Target, dihydrofolate reductase from a Nitrosopumilaceae archaeon: MTKVTAYIASSLDGFIAKEDRSVDWLPENAESGYNDFYKSIDTVIIGKVTYEQILTFGKYPYNDKKSLVFTRTNQNTDENIEFLLDVEKFIESGFPGAGENIWLVGGAQIISAFLKNQAIDEIIISFIPVLLGKGIPLFENIENEIKLELIKTKKYDQLIETHYKVLK

Starting binder, a 69-residue minibinder with three helices: SPSFLFFLFMFYLQIGAEYLSETGPDNPELRELFRRFYDDASDADDDRAAELFREFKREFDELMRELRQ

The binder's first helix lay in a largely hydrophobic cleft lined by target Y7, I8, A9, I16, Y34, I54 and W103. Its second helix covered target F57 to K59 on one side, and its third ran along the acidic target loop from D20 to E28 on the other. Structures and binding changes alike were computed, and nothing was measured in the lab. Each design was built on and compared with the template, the best binder up to that point.

The first design was Y38F/D61P, and it was predicted to bind more weakly than the template. Binder Y38, in helix 2, had hydrogen-bonded to the backbone of target K59, and binder D61, in helix 3, to the backbone of target V23 and D24. The variant could not be placed reliably on the target. Proline both removes the carboxylate and tends to disrupt a helix, making D61P a plausible cause, though it was not tested alone.

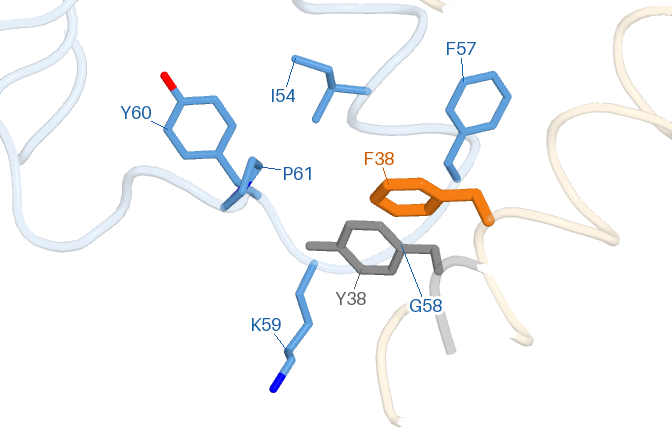
Y38F beside target F57, G58, K59 and P61, with the old side chain gray, the new one orange and target residues blue. Throughout, dashed lines are the polar contacts of just the one model drawn; the discussion ignores those that don't recur across predictions.

When introduced into helix 3, K57M/D61Q impaired predicted binding. Binder K57 had formed a salt bridge with target E28 and a hydrogen bond to the backbone of target L26, neither of which a methionine side chain can make. Glutamine also removed the charge of binder D61. Again no dependable pose emerged, suggesting that at least one of these residues anchored the helix to the loop. The template was unchanged.

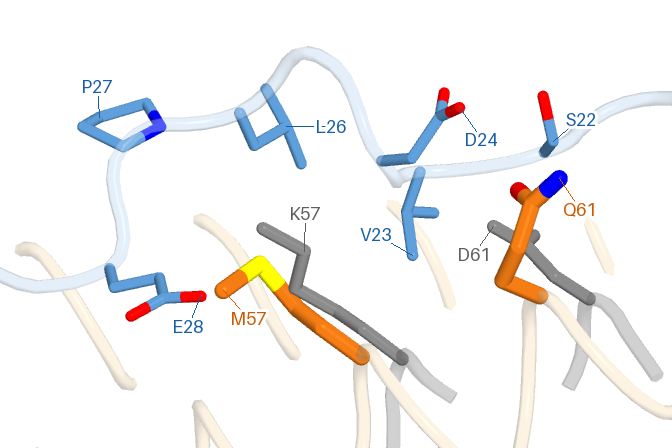
K57M/D61Q along target S22, V23, D24, L26 and E28.

Modelling indicated that R68L left the interface about as strong as before. Binder R68, at the end of helix 3, had made a salt bridge and a backbone hydrogen bond with target D20, whereas leucine only rested against it. An ion pair at an exposed helix end may be worth little because water competes for both charges. The substitution was not kept.

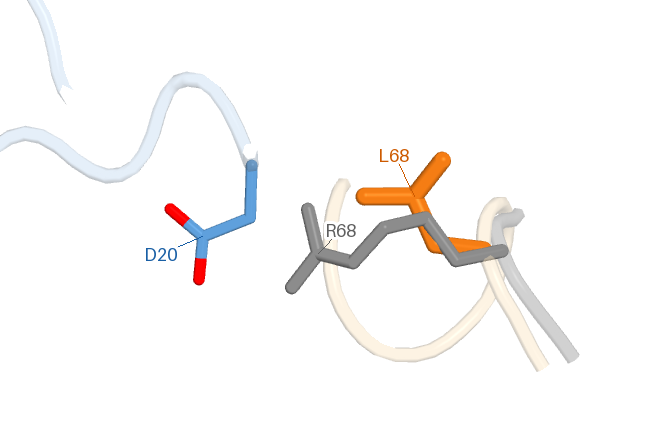
R68L next to target D20.

The computed verdict on S3E/R35K was improved binding. Binder S3, early in helix 1, had only grazed target Y34 and N35, while the longer glutamate packed against N35. In helix 2, lysine kept the arginine's contact with target F57 and added a hydrogen bond to the backbone of target T56. Binder F9 also gained contact with F57. Either substitution could have helped, and both entered the template.

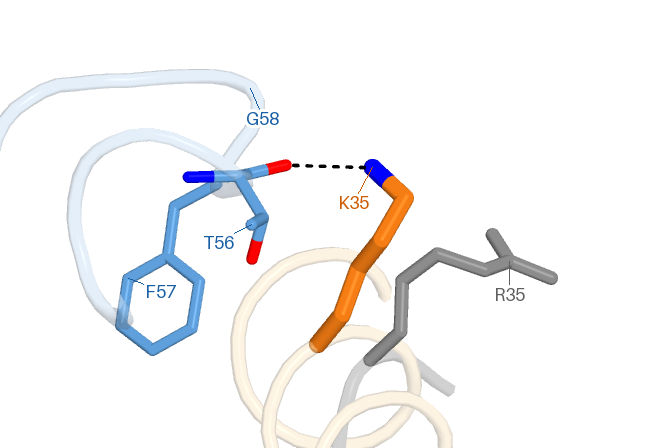
R35K with target T56, F57 and G58.

Next came P25K, which was predicted to bind more strongly than the template. Neither proline nor lysine, in the loop after helix 1, touched the target consistently. However, binder Q14 and E18 gained hydrogen bonds to the backbone of target G107. Releasing the proline's constraint may have let the helix settle differently, an indirect effect that the contacts could not establish. K25 was carried forward.

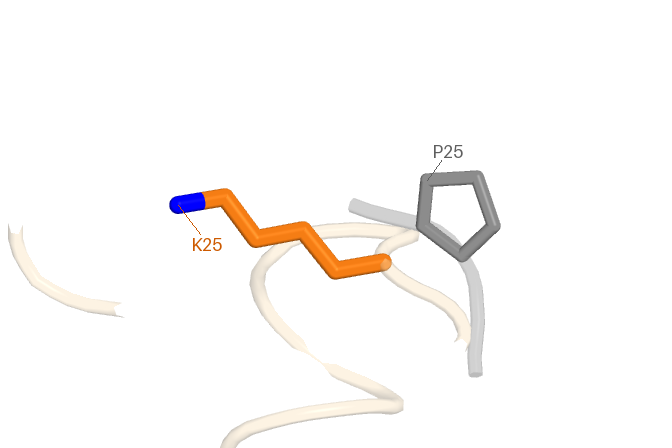
P25K, with no target residue near enough to be drawn.

Introducing M10A/L13Y severely impaired predicted binding. In helix 1, binder M10 had packed against target I54, P61 and Y62, and binder L13 against target T50, Q53, I54 and F57. The variant had no convincing placement. Alanine probably left a hollow, and tyrosine may have been too bulky for the leucine's space, but the two effects could not be separated. The pair was discarded.

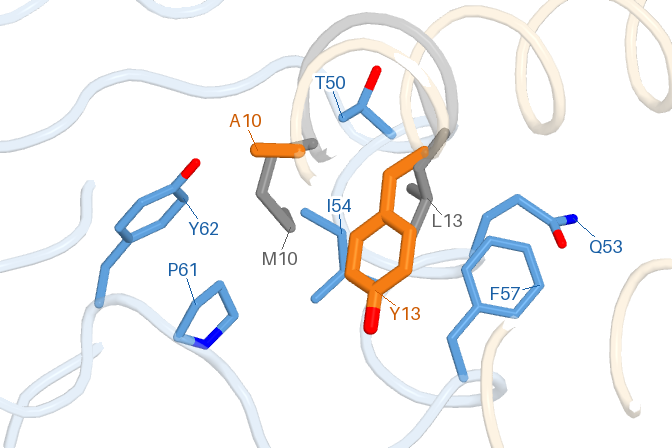
M10A/L13Y among target T50, Q53, I54, F57, P61 and Y62.

According to the model, F4Y/F11Q greatly strengthened the interface. Tyrosine at binder position 4 preserved the ring's contacts with target A30, S32, S126 and L159 and added a hydrogen bond to S126. Further along helix 1, binder F11 had lain against target I8 and I16, whereas glutamine hydrogen-bonded to the backbone of target A9. A polar side chain can suit a greasy cleft when it satisfies a backbone group there. Both substitutions joined the template, with their individual shares unknown.

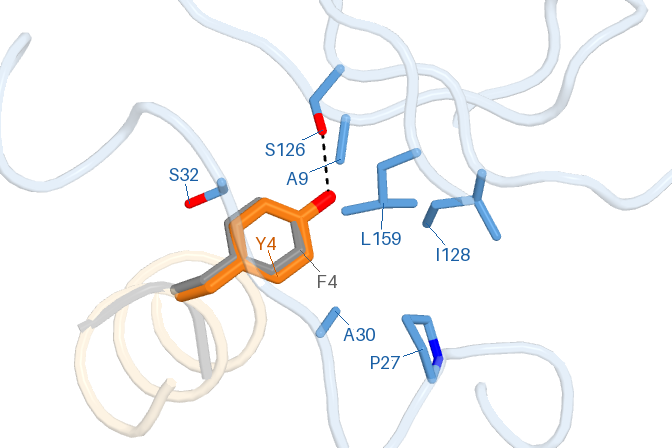
F4Y among target A30, S32, S126 and L159.

For F60Y, the predicted verdict was unchanged binding. Both rings, projecting from helix 3, packed against target V23. The added hydroxyl found no hydrogen-bond partner on the target, so the ring itself appeared to do the work. The template kept F60.

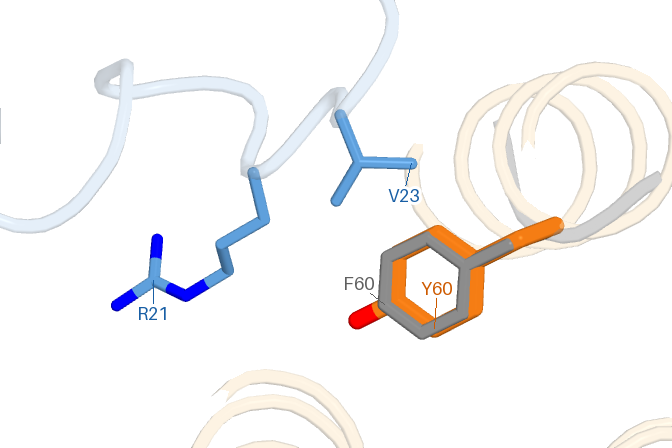
F60Y near target R21 and V23.

The following design, E18D, was expected to bind more weakly than the template. Binder E18, in helix 1, had hydrogen-bonded to the backbone of target G107 and A108, while aspartate retained only the bond to A108. Since the charge was the same, the shorter reach was the likely problem. E18 stayed.

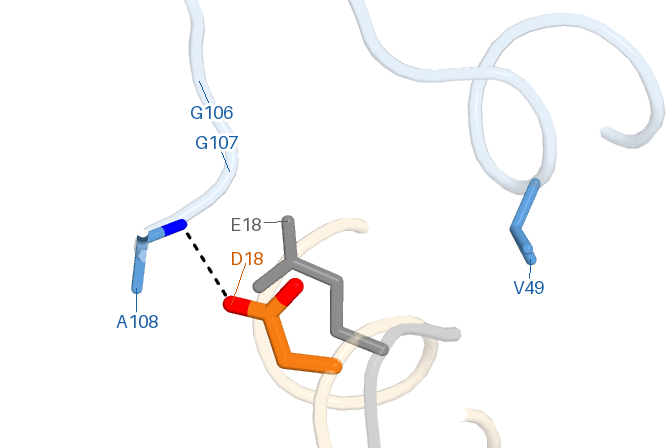
E18D beside target G106, G107 and A108.

Placed in helix 1, L5V/F9L impaired modelled binding. Binder L5 had lain against target E28, which valine scarcely reached, and leucine at position 9 lost the phenylalanine's contact with target F57. Binder E18 also lost its bond to target G107. Smaller side chains may have loosened the helix's fit, and valine is a poorer helix former than leucine. Neither was adopted.

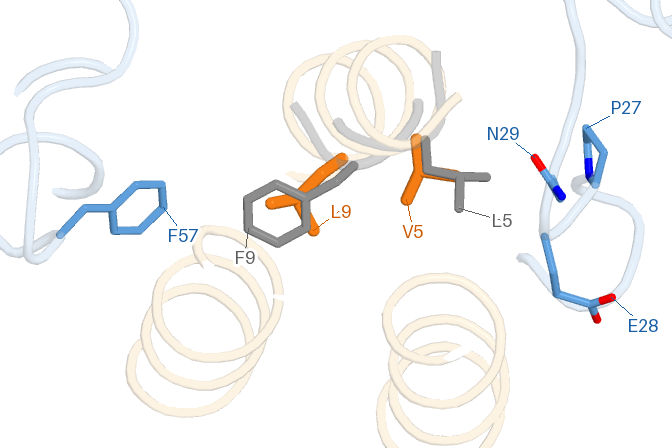
L5V/F9L with target P27, E28, N29 and F57.

The model indicated that Y12I/R68Q strengthened the interface. Isoleucine at binder position 12 gave up the tyrosine's contacts with target I16 and A17, including a backbone hydrogen bond, but still packed against target V23 and L26. Glutamine at position 68 kept the hydrogen bond to the backbone of target D20 and traded the salt bridge for a hydrogen bond to target R21. Binder R65 took over the pairing with D20. The gain could have come from either site, and this design became the template.

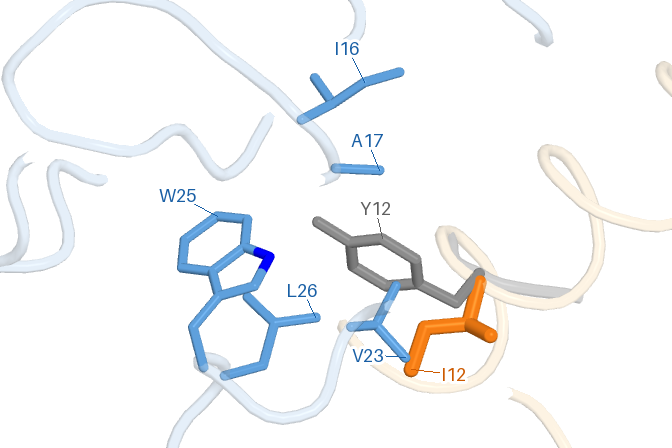
Y12I near target I16, A17, V23 and L26.

The computed verdict on E18Q/Y19D was reduced binding. Glutamine at binder position 18 lost the hydrogen bonds to target G107 and A108 and hardly touched the latter. The neighbouring aspartate formed a salt bridge with target R21, where the tyrosine had only packed, but this did not rescue the design. Together with E18D, the result suggested that position 18 benefited from both the length and the charge of glutamate, although Y19D may have contributed. The template stood.

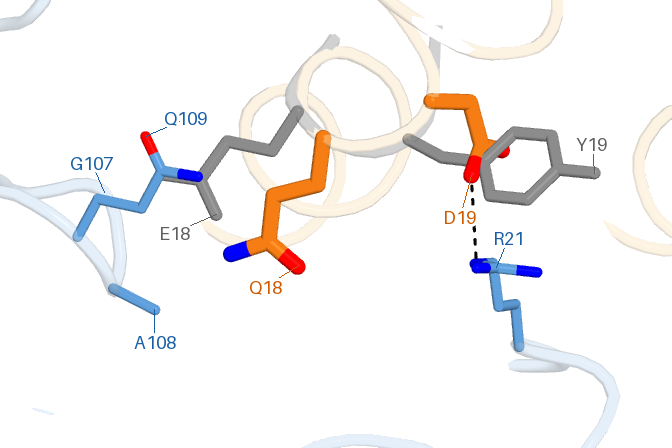
E18Q/Y19D with target R21, G107, A108 and Q109.

Evaluated next, F34L/F53L was predicted to bind far more weakly than the template. In helix 2, leucine at position 34 kept contact with target Q53 but no longer reached target F57. In helix 3, leucine at position 53 all but lost the ring's contact with target E28. These losses seemed small for so large a drop, so the phenylalanines may also have supported the binder's own helical bundle. Both were retained.

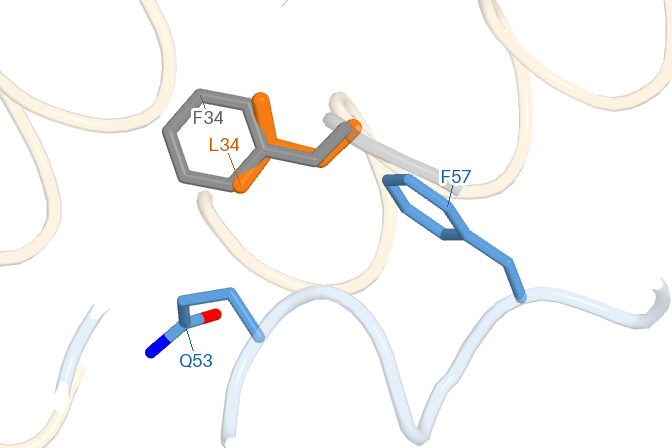
F34L beside target Q53 and F57.

On its own, Y38I had no appreciable effect on predicted binding. Isoleucine still packed against target F57 but lost the tyrosine's contact with target P61 and its hydrogen bond to target K59. That bond thus looked dispensable here, which pointed further toward D61P as the trouble in the first design, albeit on a different template. Y38 stayed.

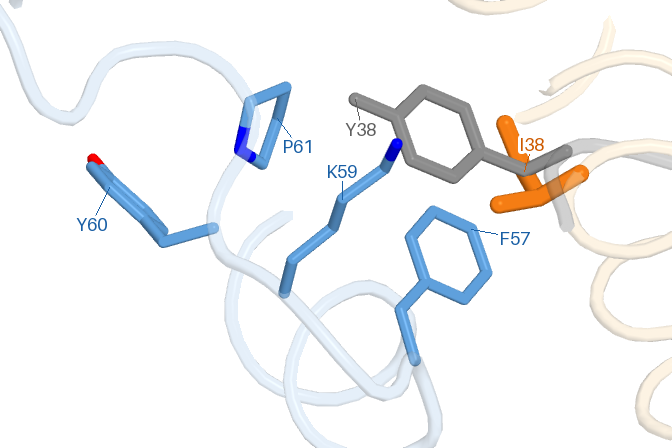
Y38I near target F57, K59 and P61.

In the model, F60L weakened the interface. Leucine still touched target V23, so the direct contacts did not explain the result. Elsewhere in helix 3, binder K57 lost its hydrogen bond to target D24, and binder R65 its salt bridge with target D20. Because tyrosine had been tolerated, an aromatic ring at position 60 may have helped seat this helix against the loop. The substitution was dropped.

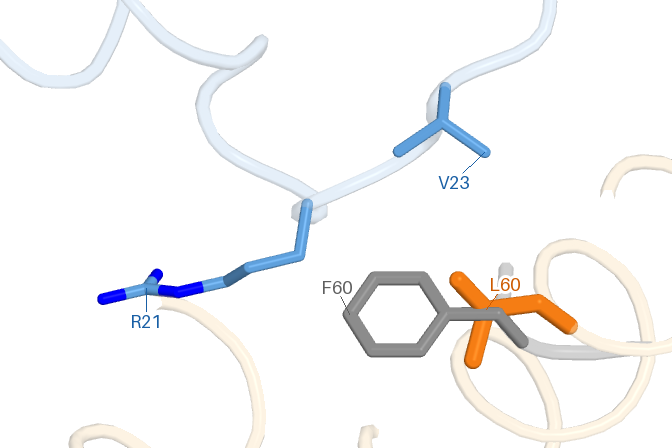
F60L near target R21 and V23.

The prediction for Y4F/Q14P was essentially unchanged binding. Phenylalanine at binder position 4 lost its hold on target S126 but still packed against target A30, S32 and L159. Proline replaced binder Q14's contacts with target T50, V105 and G106 by one with G107, and binder E18 lost its bond to target A108. This tolerance was surprising for a mid-helix proline. Unless the two substitutions offset each other, the tyrosine hydroxyl mattered little, hinting that F11Q had supplied much of the earlier gain. The template was kept.

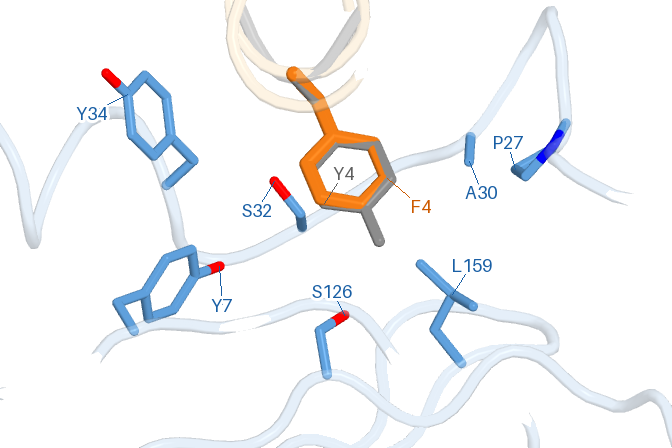
Y4F among target A30, S32, S126 and L159.

The design carrying D39R/R65Q was predicted to bind about as strongly as the template. In helix 2, arginine lost binder D39's hydrogen bond to the backbone of target G58 and found no lasting partner. In helix 3, glutamine lost binder R65's salt bridge with target D20. As with R68L, these peripheral polar contacts seemed to count for little. Neither substitution was carried forward.

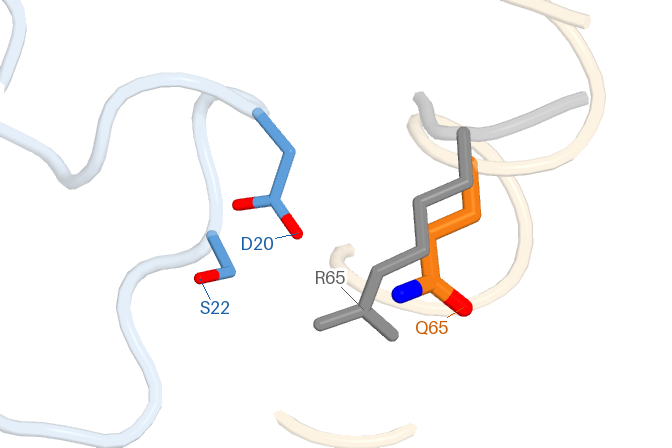
R65Q near target D20 and S22.

The best design overall combined S3E/F4Y/F11Q/Y12I/P25K/R35K/R68Q. It had a confidently modelled interface and was predicted to bind far better than the starting binder.

Final binder: SPEYLFFLFMQILQIGAEYLSETGKDNPELRELFKRFYDDASDADDDRAAELFREFKREFDELMRELQQ

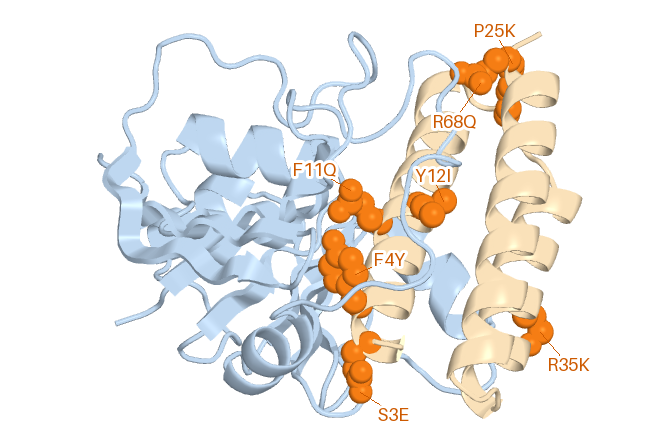
The final complex, with the target pale blue, the binder pale orange and side chains that differ from the start as orange spheres.

For this target, the predictions favored a first helix that filled the cleft with hydrophobic side chains and offered polar groups to the target backbone. On the binder, that meant an aromatic ring at position 4 near target L159, F7 against target Y7 and W103 (never varied), M10 and L13 toward target I54 and F57, and isoleucine at 12 against target V23 and L26. Binder Q11 bonded to target A9, and E18 reached target G107 and A108. Lysine was preferred to proline at loop position 25.

On the flanks, the predictions favored binder F9, F34 and K35 around target F57, and F53 near target E28. Along the acidic loop they favored binder K57 and D61, with an aromatic ring at 60 over target V23. Much of this evidence came from paired substitutions, so it supported combinations more firmly than single residues. Binder positions 38, 39, 65 and 68 tolerated change, and salt bridges to target D20 appeared optional. The changes to avoid, by these predictions, were shortening or neutralizing E18, replacing K57 and D61 together, placing proline at 61, reshaping the M10 and L13 pair, and trading the phenylalanines at 9, 34, 53 and 60 for leucine.